Interviewer: The target is an HTH hxlR-type domain-containing protein from a virus: MTYSNGYRTRRGILNVLLHYHRENTEATNVMILSDLRGRYGMDIKYIGYELRKLAADGMIKRRVYPRERKRDTYSLTDKALNTYKEWII

The starting minibinder is: SSSEELEEIIDEIIREAAEEFGVSPEKVRRRFREQIESMGIDYDNVEDIKEDIESAAETIEFEERRRRRRRRRRR

Here is the predicted structure of the unmutated complex.
């Protein structure tokens, strides 16, 4: 539980995606999960829900690969990049 | 639409996701139910349900692969 876990997860995701943005790369679910674990010590059970909420808030966008859903990628929107002071770790 | 029709759709999504990611359908179902209860989710469309179920299956696959890499080699 706790609101801090869900909140920390969303900020963690944004910071992982910022890293990949600086590398001119989009990230898959596995890349995000691996980096959340490796960078922030986070083991995330419900990453799909958190990604969906971030997309609904206009902070990330999803690129869909219909026949290979493992290849679906995420990246930061301009909104997220323009407001990084509110979520950068 | 009836709750029975929705449950059949959810069951099919679970089976397909479990097959795609090579994980137990029962683990996927349990994770999905736990997510709804933990996060208080009230779904209003099947596309969000499918996305969350597929992500649940993928997360389980990730966890299982990580456990295998951390397995001790001997005694």
């Amino acid at each position: 539980m706790t609101y801090s876990n869900g909140y920390r997860t969303r900020r963690g995701i944004l910071n992982v995606l910022l890293h990949y943005h600086r590398e001119n790369t989009e990230a898959t679910n596995v890349m995000i999960l691996s980096d959340l674990r490796g960078r922030y010590g986070m083991d995330i059970k419900y990453i799909g829900y958190e990604l969906r909420k971030l997309a609904a808030d206009g902070m990330i966008k999803r690129r869909v690969y219909p026949r290979e859903r493992k290849r679906d990628t995420y990246s930061l929107t301009d909104k997220a990049l323009n407001t990084y002071k509110e979520w950068i770790i | 639409s009836s709750s029975e029709e929705l449950e059949e759709i959810i069951d099919e999504i679970i089976r397909e996701a479990a097959e795609e990611f090579g994980v137990s359908p029962e683990k996927v179902r349990r994770r999905f139910r736990e997510q709804i209860e933990s996060m208080g989710i009230d779904y209003d469309n099947v596309e969000d349900i499918k996305e969350d179920i597929e992500s649940a299956a993928e997360t389980i696959e990730f966890e299982e692969r990580r456990r295998r890499r951390r397995r001790r080699r001997r005694r």

Designer: All structures and binding effects here are computed, not measured.

Interviewer: The first step combines Glu20Asn, Phe21Ser, Glu54Lys and Ser55Gly. On the target, Glu20 grazes Arg69 and Lys70, Phe21 rests against Lys70, Glu54 pairs with Arg69, and Ser55 hydrogen-bonds to Gly48's backbone. Does predicted binding rise?

Designer: It doesn't; it falls sharply, with no reliable pose. Removing two acids and adding a lysine beside basic target residues may be responsible.

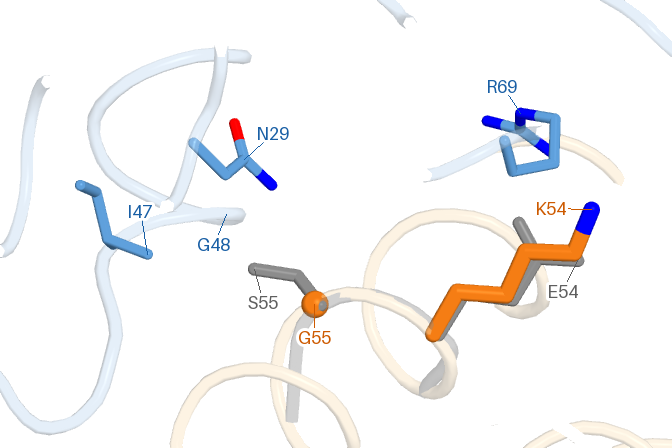
Ser55Gly and Glu54Lys overlaid on the parent's pose near Gly48 and Arg69, with old side chains gray, new ones orange and target residues blue. These views use one predicted model apiece and draw its polar contacts as dashes; the discussion ignores those that don't recur across predictions.

Interviewer: Do Arg31Tyr, Glu34Arg, Ile41Ala and Glu58Leu help or hurt? The originals respectively meet target Lys45 and Tyr46, brush Tyr46, touch Tyr49, and hydrogen-bond to Asn29.

Designer: They hurt predicted binding. Tyr31 bonds to the target's Lys45 backbone, but Leu58 cannot hydrogen-bond to Asn29, one possible cost among several.

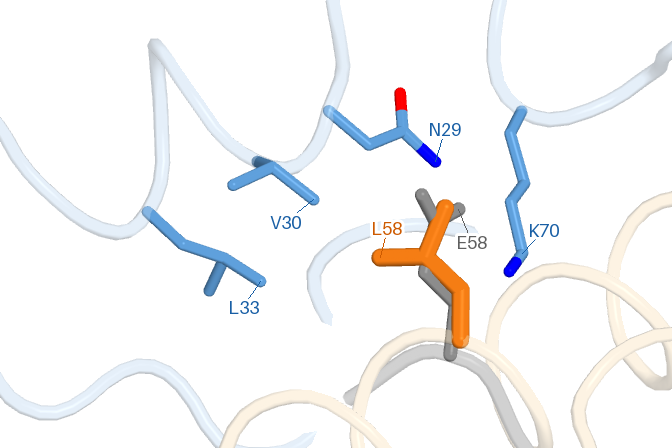
Glu58Leu beside target Asn29 and Val30.

Interviewer: Glu51, in helix 3, forms a salt bridge with target Arg62. Does Glu51Gln make a better or worse binder?

Designer: A better one, as modelled, and it becomes the parent. Gln51 hydrogen-bonds to target Arg62 and Tyr74 and lies against Arg52. An amide both donates and accepts hydrogen bonds, which may suit this spot.

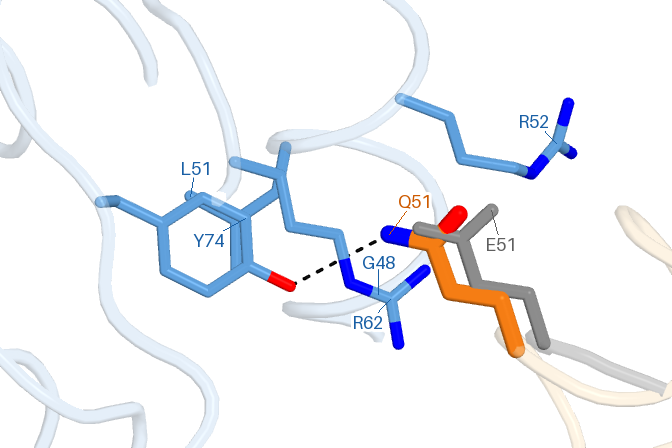
Glu51Gln among target Arg52, Arg62 and Tyr74.

Interviewer: Gln35, in helix 2, leans on target Tyr46. How does Gln35Arg change affinity?

Designer: It probably lowers it greatly; no convincing complex emerges. A long, charged side chain may fit poorly here, near target Lys45.

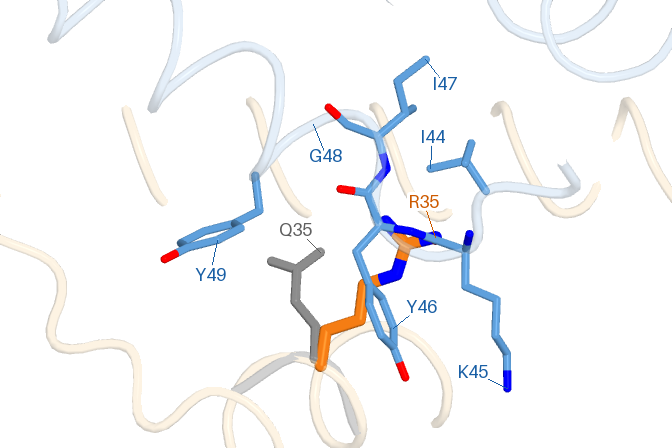
Gln35Arg on the parent's pose, near target Lys45, Tyr46 and Tyr49.

Interviewer: What is your verdict on Ile41Val, Asp48Tyr, Lys50Trp and Arg66Lys? On the target, Ile41 touches Tyr49, Asp48 pairs with Arg52, Lys50 sits near Arg69, and Arg66 bridges to Asp43 beside Arg37.

Designer: Strongly unfavourable in prediction, without a dependable pose. Removing Asp48's charge is one suspect.

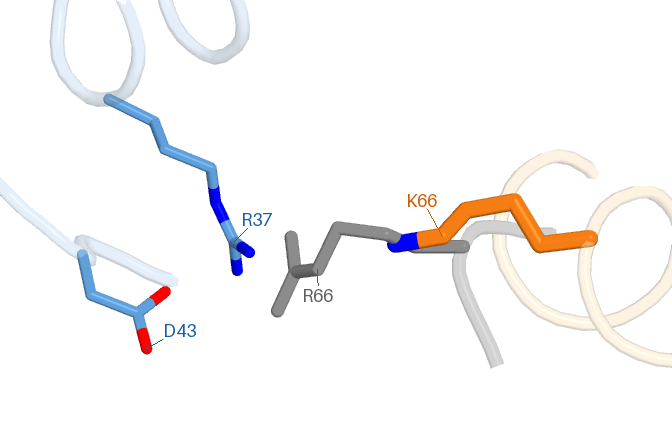
Arg66Lys near target Arg37 and Asp43.

Interviewer: Phe21, in helix 1, rests on target Lys70. Say whether Phe21Trp raises predicted binding.

Designer: It doesn't; it lowers it. The larger ring still meets Lys70, and the contacts don't explain the drop.

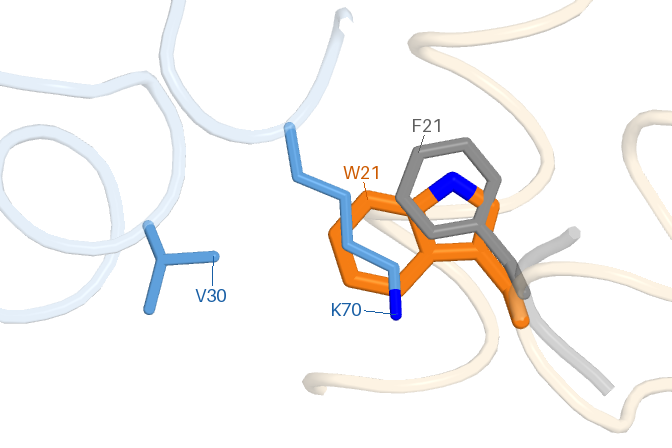
Phe21Trp near target Val30 and Lys70.

Interviewer: Do Asp48Leu, Lys50Glu, Gln51Pro and Arg66Lys help or hurt? These positions face target Arg52, Arg69, the Arg62–Tyr74 pair and Arg37, respectively.

Designer: They hurt badly in the model, leaving no credible pose. Proline probably disrupts helix 3, and leucine cannot keep Asp48's salt bridge.

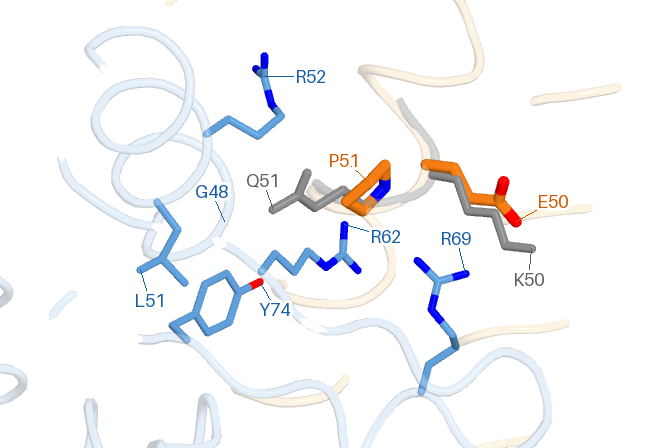
Gln51Pro and Lys50Glu on the parent's pose, near target Arg62, Arg69 and Tyr74.

Interviewer: Met39 touches target Tyr46 and Tyr49, Arg66 meets target Arg37 and Asp43, and Arg73 and Arg75 have no lasting contacts. Better or worse with Met39Lys, Arg66Leu, Arg73Pro and Arg75Gln?

Designer: Better, by prediction, and all four carry forward. Lys39 keeps target Tyr49 and pairs with Glu50, while Leu66 lies against Arg37 without repelling it. Either could contribute, as could the reduced positive charge.

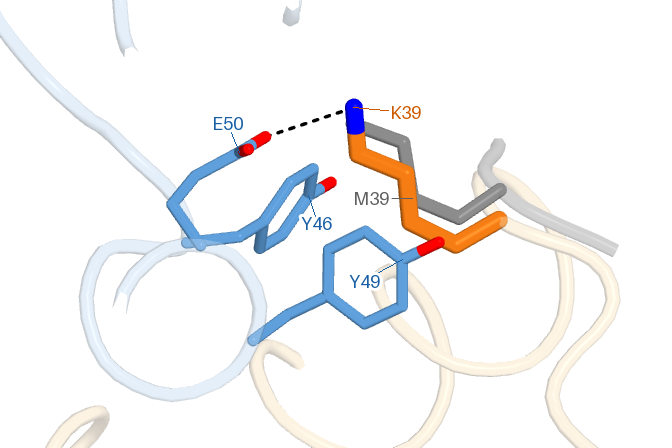
Met39Lys beside target Tyr46, Tyr49 and Glu50.

Interviewer: Glu47 only grazes target Arg62. How does Glu47Asp change affinity?

Designer: It probably raises it, so this is the new parent. Asp47 forms salt bridges with both target Arg62 and Arg69. The shorter side chain seems to position the same charge better.

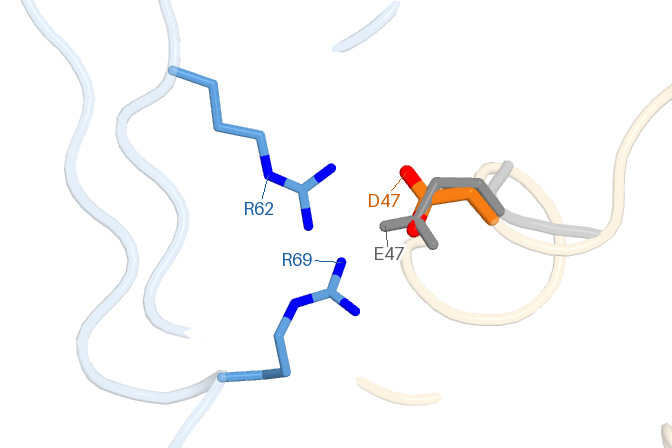
Glu47Asp with target Arg62 and Arg69.

Interviewer: Your verdict on Lys39Trp, Gln51Trp, Glu54Gln and Glu58His? The originals engage target Tyr46, Tyr49 and Glu50; Arg62 and Tyr74; Arg69; and Asn29, respectively.

Designer: Very unfavourable; computed binding plunges. The new rings find contacts, but Gln51's side-chain hydrogen bonds and both Asp47 salt bridges disappear. Bulk apparently cannot replace that polar network.

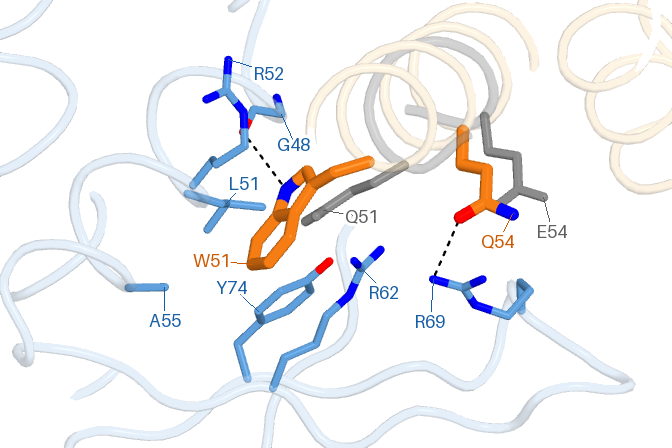
Gln51Trp and Glu54Gln near target Arg52, Arg62 and Arg69.

Interviewer: Do Phe21Asp, Arg31Lys, Phe62His and Leu66His raise predicted binding? On the target, Phe21 covers Lys70, Arg31 meets Lys45 and Tyr46, Phe62 covers Leu33 and Ser34, and Leu66 touches Arg37.

Designer: They don't; it drops steeply, and the pose becomes uncertain. Three hydrophobic side chains turn polar together, which may cost too much packing.

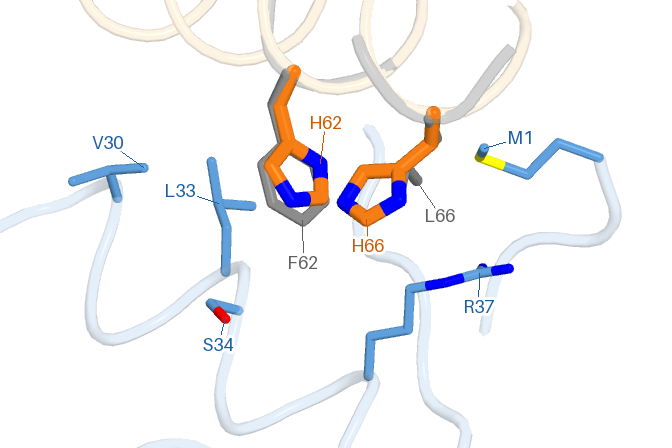
Phe62His and Leu66His on the parent's pose, near target Leu33, Ser34 and Arg37.

Interviewer: Asp48 makes a salt bridge with target Arg52. Does Asp48Tyr alone help or hurt?

Designer: It hurts predicted binding severely. Tyrosine still touches Arg52 but cannot pair charges with it, and neighbouring Asp47 loses both bridges. That suggests an anchoring role for Asp48, consistent with the earlier sets that replace it.

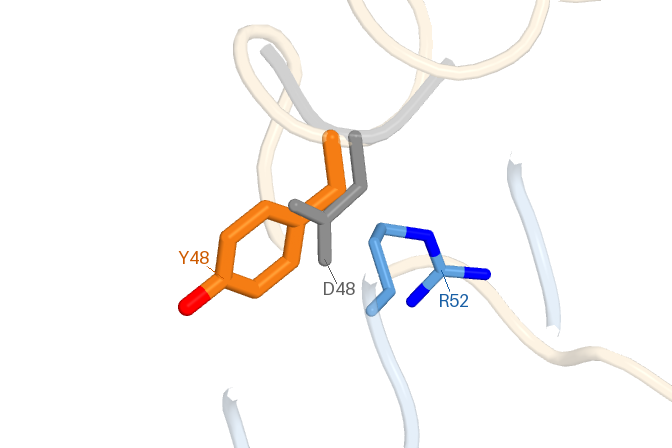
Asp48Tyr against target Arg52.

Interviewer: Better or worse with Lys39Pro, Ile41Met, Ser55Arg and Phe62Trp? Lys39 and Ile41 share target Tyr49, Ser55 now bonds to target Asn29, and Phe62 covers Leu33 and Ser34.

Designer: Far worse, as modelled, with no trustworthy pose. Proline may distort helix 2, and arginine may crowd the space serine occupies.

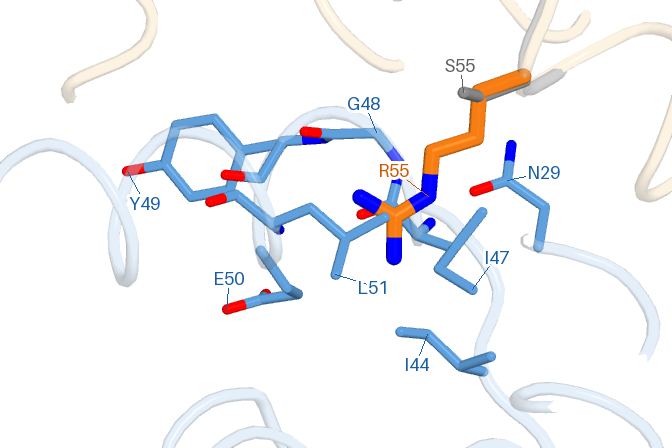
Ser55Arg on the parent's pose, near target Asn29, Ile47 and Gly48.

Interviewer: How do Gln35Met, Ser38Glu, Ser55Gly and Arg74Asn change affinity? Gln35 touches target Tyr46 and Tyr49, Ser38 touches Tyr46, Ser55 bonds to Asn29, and Arg74 has no stable partner.

Designer: They probably raise it, and all four join the parent. Met35 lies against both tyrosines and Glu38 hydrogen-bonds to Tyr46, plausibly improving the fit, although Lys39 loses its bridge to target Glu50. Gly55 makes little contact and is evidently tolerated here, despite belonging to the first step's losing set.

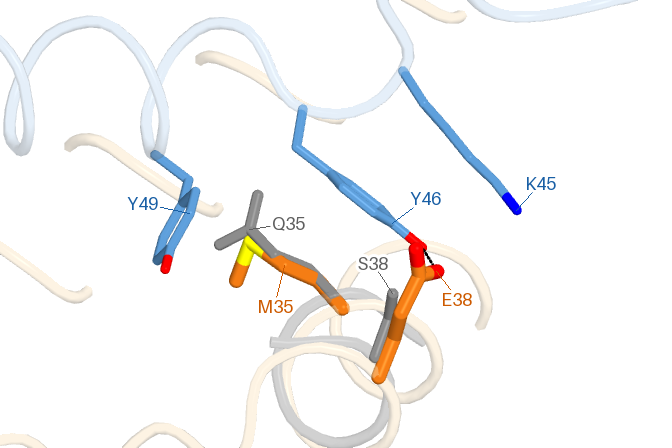
Gln35Met and Ser38Glu beside target Lys45, Tyr46 and Tyr49.

Interviewer: Phe62 spans target Leu33, Ser34 and Arg37. What verdict does Phe62Ala get?

Designer: Neutral; predicted binding is about flat, so the parent stays. The binder shifts, bringing Ala62 to target Asn29 and Val30 and pairing Glu20 with target Arg69. Those contacts may offset the missing ring.

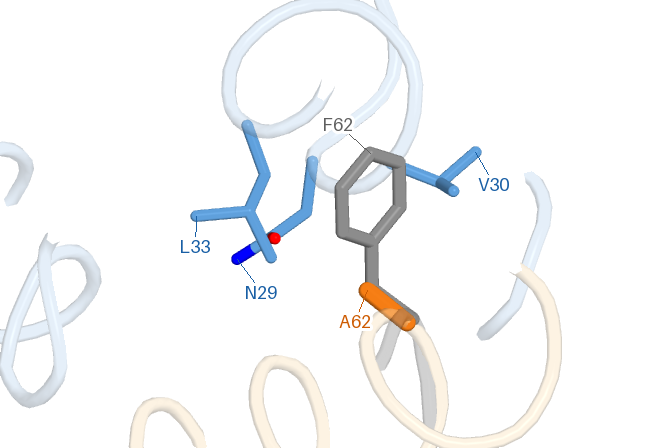
Phe62Ala near target Asn29, Val30 and Leu33, with the parent laid onto the new pose.

Interviewer: Do Arg31Ser, Ile41Val, Tyr43Ser and Gln51Tyr raise predicted binding? On the target, Arg31 engages Tyr3, Lys45 and Tyr46, Ile41 touches Tyr49, Tyr43 brushes Arg52, and Gln51 bonds to Arg62 and Tyr74.

Designer: They don't; it falls a long way. Ser31 and Val41 largely lose contact. Tyr51 keeps the bond to Tyr74 but not Arg62, and Asp47's bridges vanish, as with Trp51. A ring may disturb this cluster, though no step tests that alone.

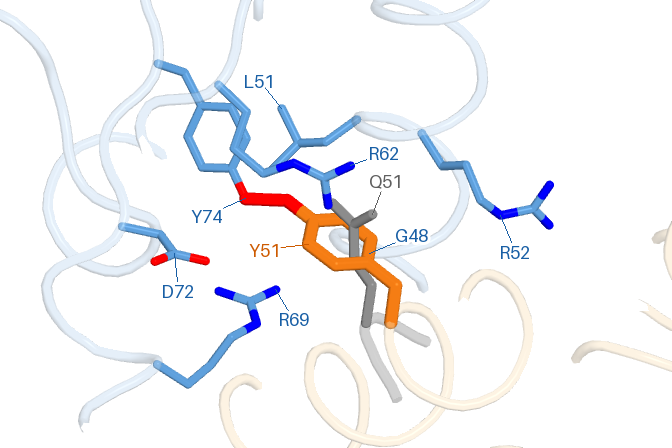
Gln51Tyr among target Arg62, Arg69 and Tyr74.

Interviewer: Which design is best overall?

Designer: The one combining Glu51Gln, Glu47Asp and the sets containing Met39Lys and Gln35Met. It is predicted to bind far better than the start, with a confidently modelled interface: SSSEELEEIIDEIIREAAEEFGVSPEKVRRRFREMIEEKGIDYDNVDDIKQDIEGAAETIEFEERLRRRRRRPNQ

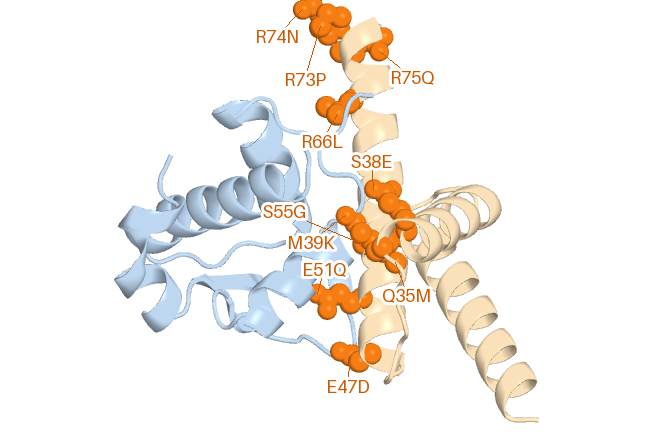
The final complex, with the target pale blue, the binder pale orange and mutated side chains as orange spheres.

Interviewer: What does this target want from a binder?

Designer: The predictions favour compact polar side chains facing its Arg52, Arg62, Arg69 and Tyr74. Binder Asp47, Asp48 and Gln51 have the clearest support, and Asp52 adds another salt bridge.

Target Tyr46 and Tyr49 appear to suit the long side chains of binder Arg31, Met35, Glu38, Lys39 and Ile41, though that evidence comes from grouped mutations. Elsewhere, binder Phe21 covers target Lys70, Glu58 bonds to Asn29, and Leu66 rests on Arg37. Position 55 accepts serine or glycine, and Phe62's ring seems dispensable.

The predictions argue against arginine at binder position 35, tryptophan at 21 and losing the acid at 48. Less certainly, they also disfavour rings at 51 and prolines within the contacting helices.